Client: The target is a carboxymuconolactone decarboxylase-like domain-containing protein from Bacillota.

Target sequence: MEDVESILDYYKNELKWNPPFAEILSKYSPNGLKGYLVMRESIQKGHLPKKTSELIFTILDSLDDEASGARAHAVAAVEAGLTMEELVEAFVIVTIVKGVNVLCKTGVQAIEAAEKKYKEMGLTDENKLS

Starting minibinder sequence: SWNLTPKEKEEAARLERLIAKHMERTRDLAKKGIEAGDPKALGLVSKAEKAMVKIAKDNASESPVTVLRKQAAKAYNIADDYAN

Modelled complex:
Amino acid sequence: MEDVESILDYYKNELKWNPPFAEILSKYSPNGLKGYLVMRESIQKGHLPKKTSELIFTILDSLDDEASGARAHAVAAVEAGLTMEELVEAFVIVTIVKGVNVLCKTGVQAIEAAEKKYKEMGLTDENKLS
Amino acid sequence: SWNLTPKEKEEAARLERLIAKHMERTRDLAKKGIEAGDPKALGLVSKAEKAMVKIAKDNASESPVTVLRKQAAKAYNIADDYAN
């Protein structure tokens, strides 16, 4: 079993992941940080396809008006094989249940970030490019 | 083996051409980097090829079209990361 310092160093230096809350946990609740990282690893190695888990993260951040996270997760979703049609349909589902303001505020930012990356990668359907 | 619809077969063919395009860029970048003496260029094509093989292995339960999208995205990002 690796100690917390080794685990944190791996995430910081290899995965480039060092949010402020993780640094706080490493100082004052290292077992709490370890538990959080095990929980994260369970999703990375879980049953959901990565495109699905990233879509869920996109929606959850959008519901909380966390635009930076929503943009990052939407980009990760299309990198993991989600289509633009699937991404937008997920926000239609949100609109049906929660109303249009989620889409109007954070949702459009997430969709625009994903679309920019989708086009950069050449994934846009040829019929929609013409 | 998956039973793809005609539309899915057309999309798979498009994605295969896209992967070929991204790999052509990767090979050109590697050639130019080797000529410039950049040691990172020596494994660039192999890195992209290995990454696409890994995607296929890790995503055997996904549709072939989804796997090809992931492969195309990865091939683009490897080339783009090297170039920038």

Consultant: Every structure here is a prediction, and the binding outcomes are computed from those structures rather than measured.

Client: How does the binder mutation Tyr76Arg fare?

Consultant: It is predicted to bind worse than the parent, meaning the best design so far. Tyr76, on the binder's third helix, rests against the target's Glu120 and Met121. Arginine could in principle pair with that glutamate, but the mutant cannot be placed reliably, so the broad aromatic face may matter more than charge.

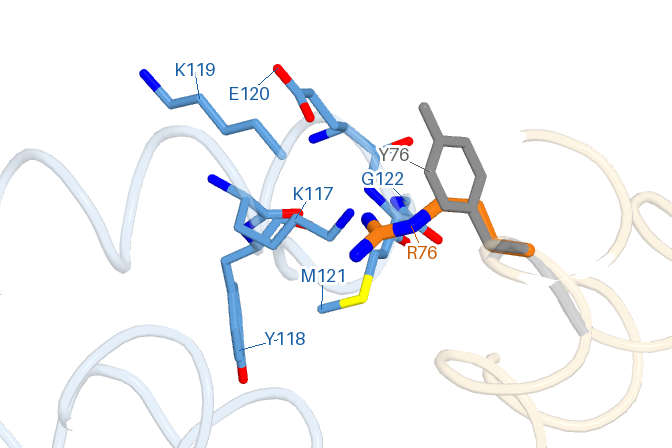
Tyr76Arg overlaid on the parent's pose, with the old side chain gray, the new one orange and target residues, including Glu120 and Met121, blue. Each close-up shows one of several predicted models, with close polar atoms joined by dashes; the description keeps to bonds found in a majority of the models.

Client: What about Arg14Ile, on the first helix?

Consultant: That mutant ranks lower. Arg14 hydrogen-bonds to the backbone of Leu123 and Thr124 in a target loop and lies against Asp125. Isoleucine's short hydrocarbon side chain cannot make such bonds, a likely cause, although the mutant's binding geometry is uncertain.

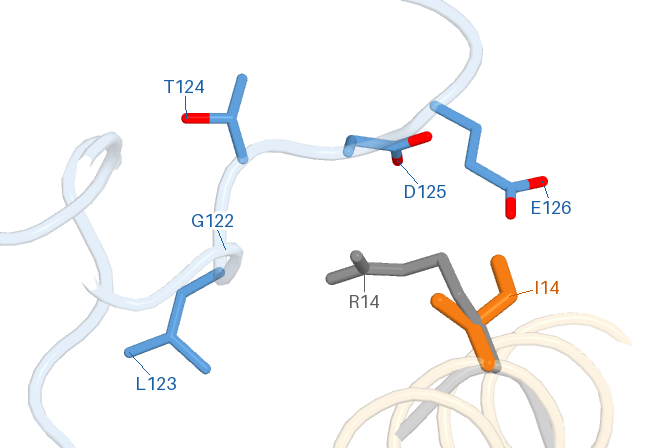
Arg14Ile overlaid on the parent's pose, near target Leu123, Thr124 and Asp125.

Client: And Arg14His?

Consultant: It is also computed to be unfavorable, with no dependable model of the complex. Histidine can form hydrogen bonds, but it is shorter than arginine and mostly neutral. Taken with isoleucine, this suggests that the loop calls for reach and positive charge.

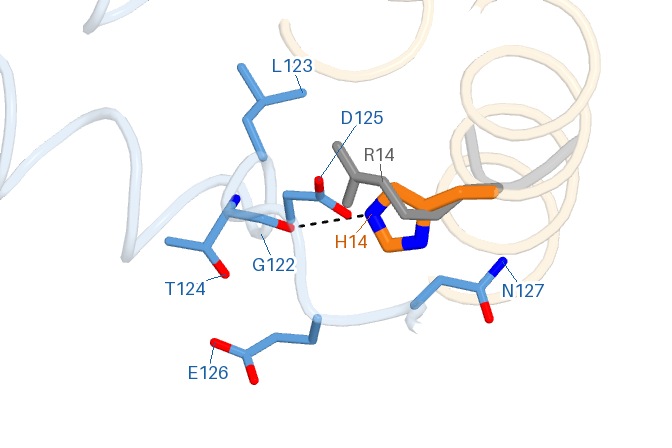
Arg14His beside the target stretch from Gly122 to Asn127.

Client: What does Arg69Val do on the third helix?

Consultant: It is expected to hurt. Arg69 lies against the target's loop residues Gly81 and Thr83. Where the mutant sits is unclear, but valine is probably too short to cover that surface, and its branched shape is less suited to a helix.

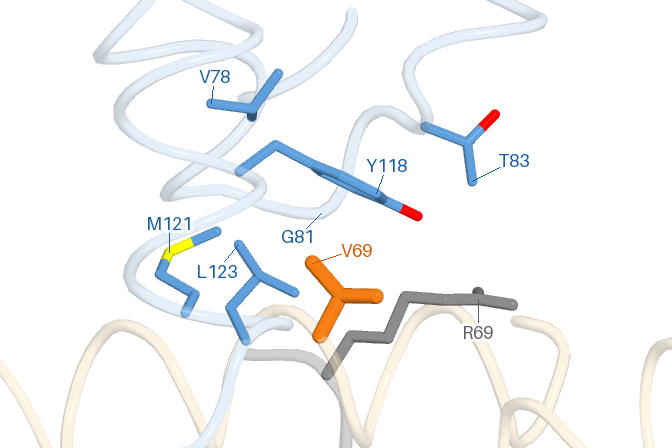
Arg69Val with target Gly81, Thr83 and Leu123.

Client: How about Asn77Lys, farther along that helix?

Consultant: The mutation is predicted to be damaging. Asn77 hydrogen-bonds to the target's Glu79 and Lys117, which suits an amide able both to donate and to accept. Lysine only donates and would bring a positive charge near Lys117, though there is no trustworthy structure to confirm that explanation.

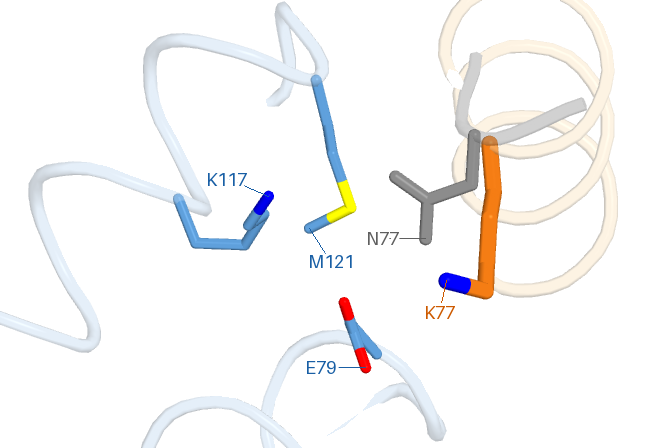
Asn77Lys with target Glu79, Lys117 and Met121.

Client: What happens with Tyr76Lys?

Consultant: It ranks below the parent, and its placement on the target is unresolved. Like arginine, lysine replaces the ring lying on target Glu120 and Met121 with a flexible cation, which apparently makes a poor substitute.

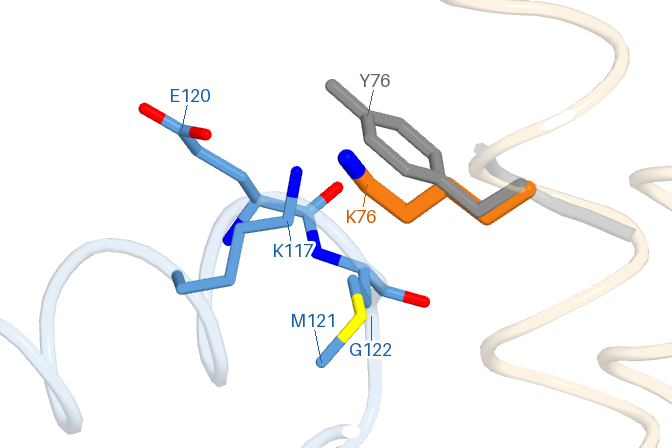
Tyr76Lys overlaid on the parent's pose, near target Lys117, Glu120 and Met121.

Client: And Ser63Asp, in the loop before the third helix?

Consultant: This mutant is predicted to bind far better, and it becomes the parent. Ser63 has no consistent contact with the target, whereas aspartate forms a salt bridge with the target's Lys51. Binder Thr66 already hydrogen-bonds to that lysine, so the new charge plausibly reinforces an existing anchor without giving up an old contact.

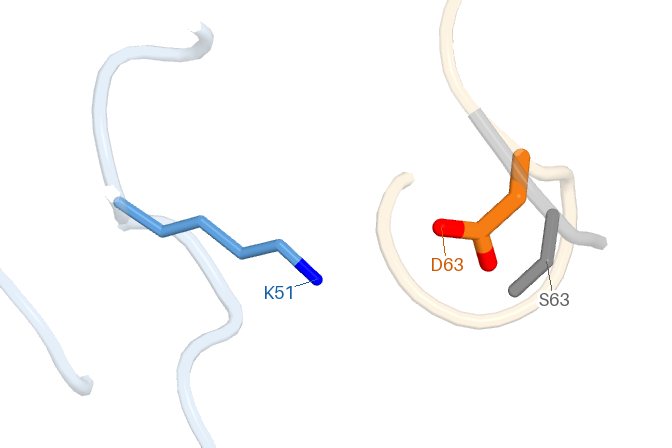
Ser63Asp and the target's Lys51.

Client: On that parent, what is the effect of Ala73Arg?

Consultant: It is computed to be strongly unfavorable. Ala73, on the third helix, tucks its methyl group against the target's Glu79 and Met121. No reliable arrangement emerges for the mutant; my inference is that arginine is too bulky for the space, whatever attraction Glu79 might offer.

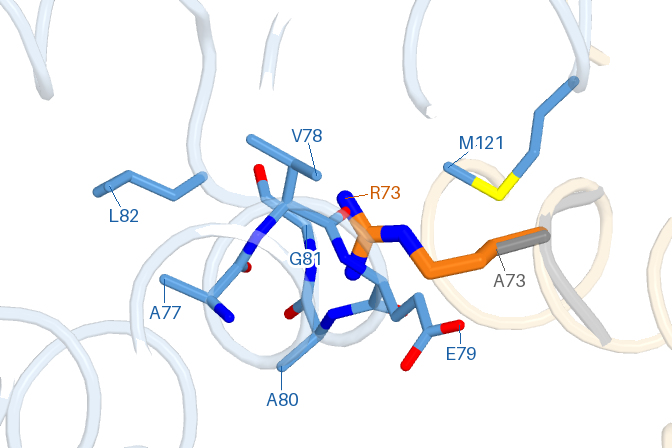
Ala73Arg overlaid on the parent's pose, near target Glu79, Ala80 and Met121.

Client: How does Glu62Trp compare?

Consultant: It ranks far lower. In the parent, this binder loop glutamate only grazes the target's Pro49 and Lys51. Tryptophan settles against Pro49, but the binder shifts on the target. Accommodating the ring may disturb the wider fit, and losing a negative charge near Lys51 may add to the cost.

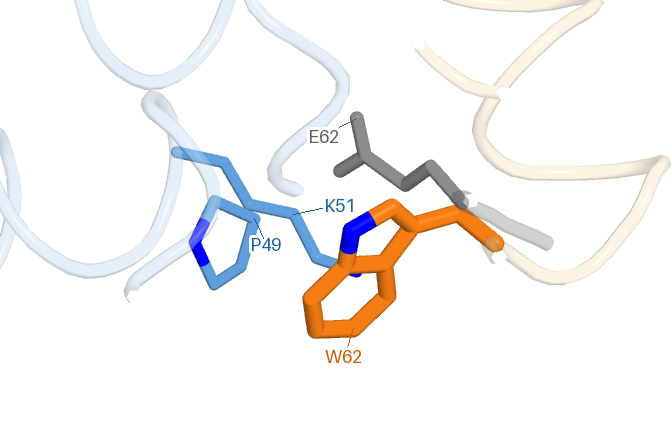
Glu62Trp with target Pro49 and Lys51.

Client: What about Ala73Gly?

Consultant: That is expected to hurt badly. Without the methyl group, the contact with target Glu79 disappears and Met121 is only brushed. Glycine probably leaves a gap in the interface, and its flexibility may also loosen the helix.

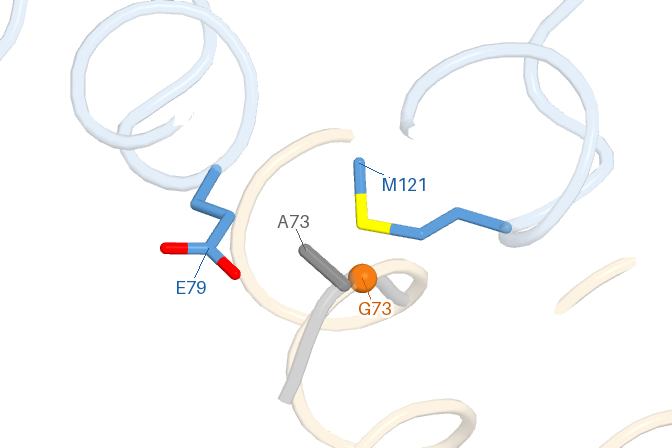
Ala73Gly with target Glu79 and Met121.

Client: Back on the first helix, how does Leu18Ser do?

Consultant: Predicted binding is much worse. Leu18 covers the target's Gly122 and Leu123, a natural match for a large nonpolar side chain. Small, polar serine would presumably leave that patch uncovered, although the mutant's contacts cannot be read with confidence.

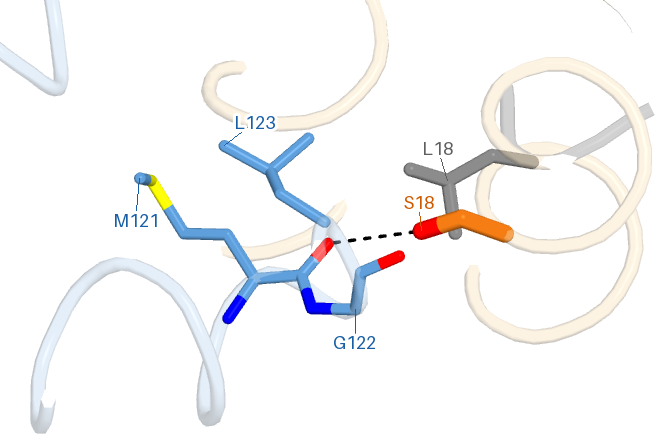
Leu18Ser with target Met121, Gly122 and Leu123.

Client: And Ala73Leu?

Consultant: It is predicted to be very damaging, and the complex has no well-defined geometry. Leucine keeps the position nonpolar, so size is the likely problem against target Glu79 and Met121. With glycine apparently too small and both leucine and arginine too large, alanine looks like a close fit.

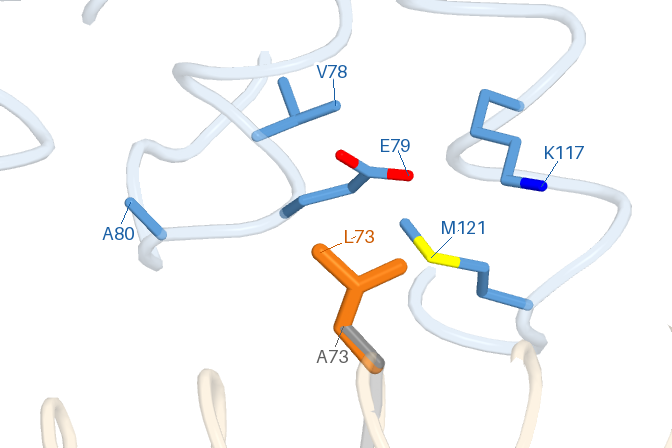
Ala73Leu overlaid on the parent's pose, near target Glu79, Lys117 and Met121.

Client: Where does Thr66Tyr rank?

Consultant: It ranks lower than the parent. Thr66, early in the third helix, both touches and hydrogen-bonds to the target's Lys51. Tyrosine lies against Lys51 and Gly81 but loses that bond, while binder Arg69 gains one to the backbone of Gly81. The new contacts seem not to repay the loss of threonine's closely placed hydroxyl.

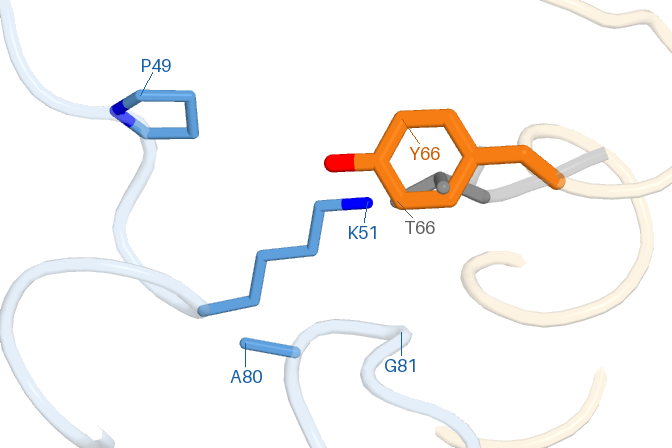
Thr66Tyr with target Pro49, Lys51 and Gly81.

Client: What does Ala72Val do?

Consultant: It is predicted to be advantageous and is carried forward alongside Ser63Asp. Ala72, on the third helix, scarcely reaches the target's Leu123, while valine sits against it, probably filling out a hydrophobic contact. Elsewhere, binder Tyr76 gains contact with target Lys117, and binder Arg14 loses its hydrogen bond to the backbone of target Thr124.

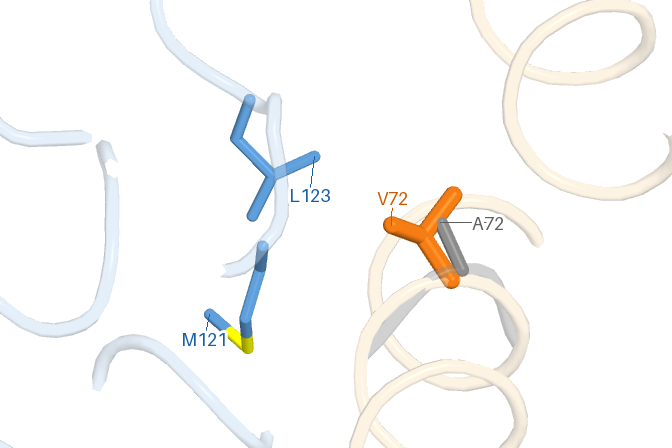
Ala72Val with target Met121 and Leu123.

Client: With that valine in place, how does Tyr76Asn fare?

Consultant: It is computed to be highly unfavorable. The parent's tyrosine now spans the target's Lys117, Glu120 and Met121, whose long side chains offer a ring plenty of surface. A small amide is unlikely to cover them, and the prediction gives the mutant no convincing position.

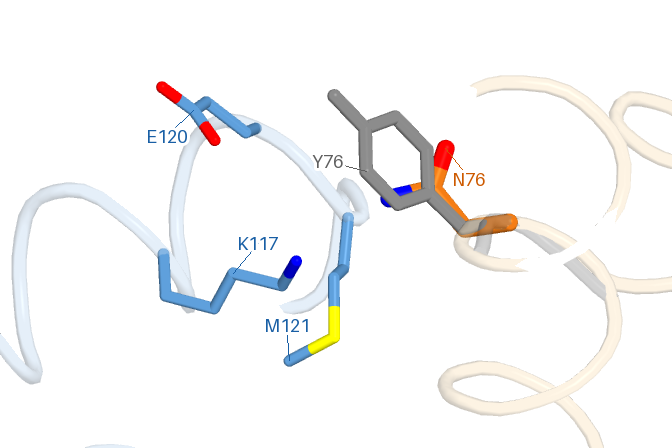
Tyr76Asn overlaid on the parent's pose, near target Lys117, Glu120 and Met121.

Client: What about Glu11Ala, on the first helix?

Consultant: The mutant is predicted to bind far worse. Glu11 sits near the target's Asp125, so removing a like charge might seem helpful. Yet alanine makes no lasting contact, and binder Arg14 loses its hydrogen bond to the backbone of target Leu123, along with its packing and salt bridge with Asp125. Glu11, about a helical turn from Arg14, may hold that arginine in position.

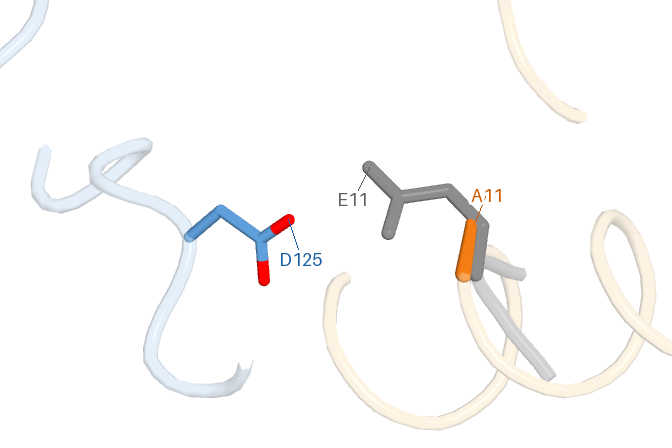
Glu11Ala and the target's Asp125.

Client: How does Tyr76Trp compare?

Consultant: It is predicted to be tolerated, ranking about level with the parent, which keeps its tyrosine. Tryptophan still lies against target Glu120 and Met121, though no longer against Lys117. Another large aromatic face seems able to do much the same job.

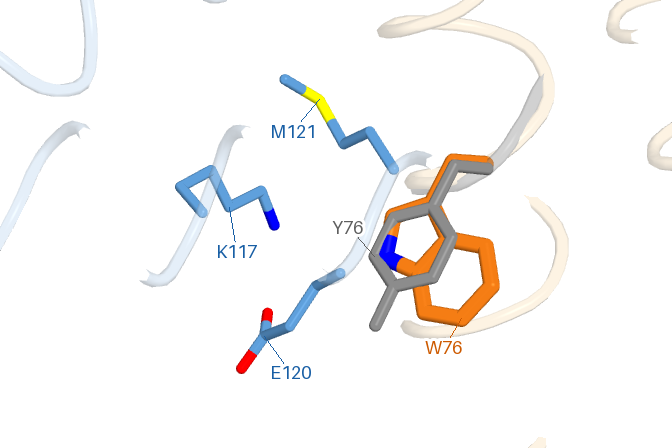
Tyr76Trp with target Lys117, Glu120 and Met121.

Client: And Tyr76Val?

Consultant: That one ranks much lower. Valine touches target Glu120 and Met121 but loses Lys117; tryptophan loses it too, so valine's smaller surface is the likelier problem. The effects also spread: binder Asp80 comes near the like-charged target Glu120, binder Glu11 is no longer close to target Asp125, and binder Arg14 loses its packing and salt bridge there. The ring may help set how the whole binder sits.

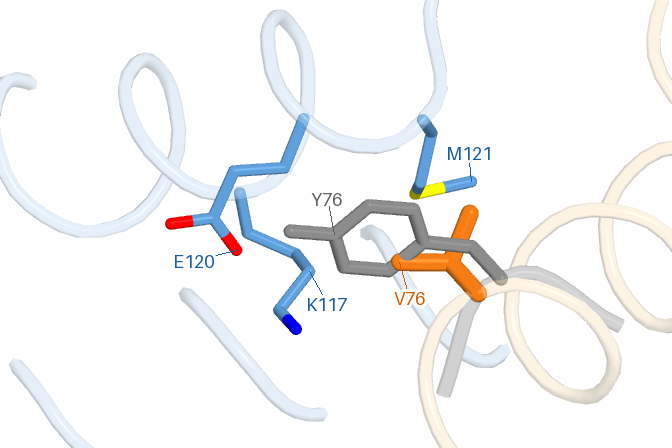
Tyr76Val with target Lys117, Glu120 and Met121.

Client: What happens with Lys70Gln, on the third helix?

Consultant: It is expected to help, and it is kept. Lys70 simply rests on the target's Ala80, whereas glutamine preserves that contact and adds a hydrogen bond to the Ala80 backbone. The shorter, neutral amide seems better matched to this spot, even though binder Thr66 loses a contact with target Gly81.

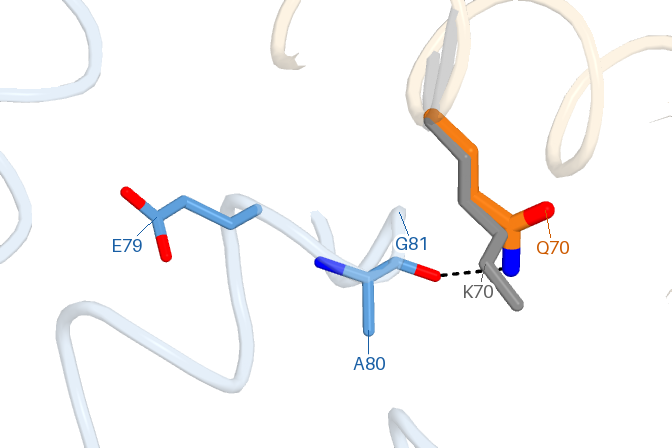
Lys70Gln with target Glu79, Ala80 and Gly81.

Client: Which design ranks highest overall?

Consultant: The Ser63Asp/Lys70Gln/Ala72Val mutant, which is predicted to bind far better than the starting design and has a confidently modelled interface.

Its sequence is: SWNLTPKEKEEAARLERLIAKHMERTRDLAKKGIEAGDPKALGLVSKAEKAMVKIAKDNASEDPVTVLRQQVAKAYNIADDYAN

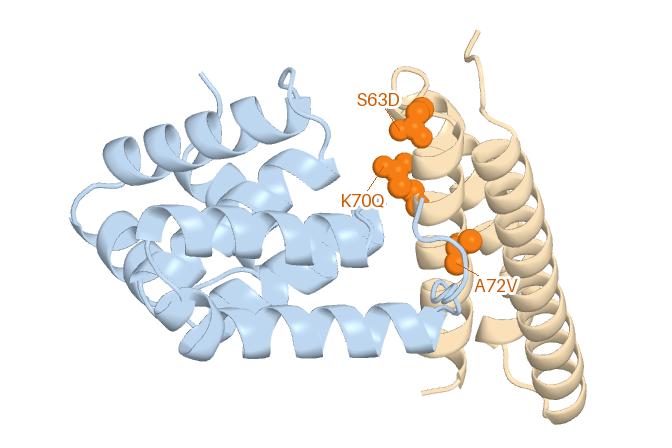
The whole Ser63Asp/Lys70Gln/Ala72Val complex, with the target pale blue, the binder pale orange and the mutated side chains as orange spheres.

Client: So what does this target want from a binder?

Consultant: The predictions favor a closely fitted third helix. That means a large aromatic at binder position 76 over target Glu120 and Met121, alanine at 73, and valine at 72 against target Met121 and Leu123. Around these, they favor asparagine at 77 for target Glu79 and Lys117, glutamine at 70 for the Ala80 backbone, and a long arginine at 69 across Gly81 and Thr83.

On the first helix, they favor Leu18 and Arg14 against the target loop from Gly122 to Asp125, with binder Glu11 retained as a probable support. Near target Lys51, they favor threonine at 66 and aspartate at 63, although the aspartate's salt bridge is not among the final model's contacts, so its exact role is less certain.

They disfavor growing or shrinking Ala73, replacing the ring at 76 with a small or positive side chain, putting lysine at 77, shortening Arg14, Leu18 or Arg69, and adding bulky aromatics at 62 or 66. They also argue against trimming away Glu11 merely because it faces a like charge.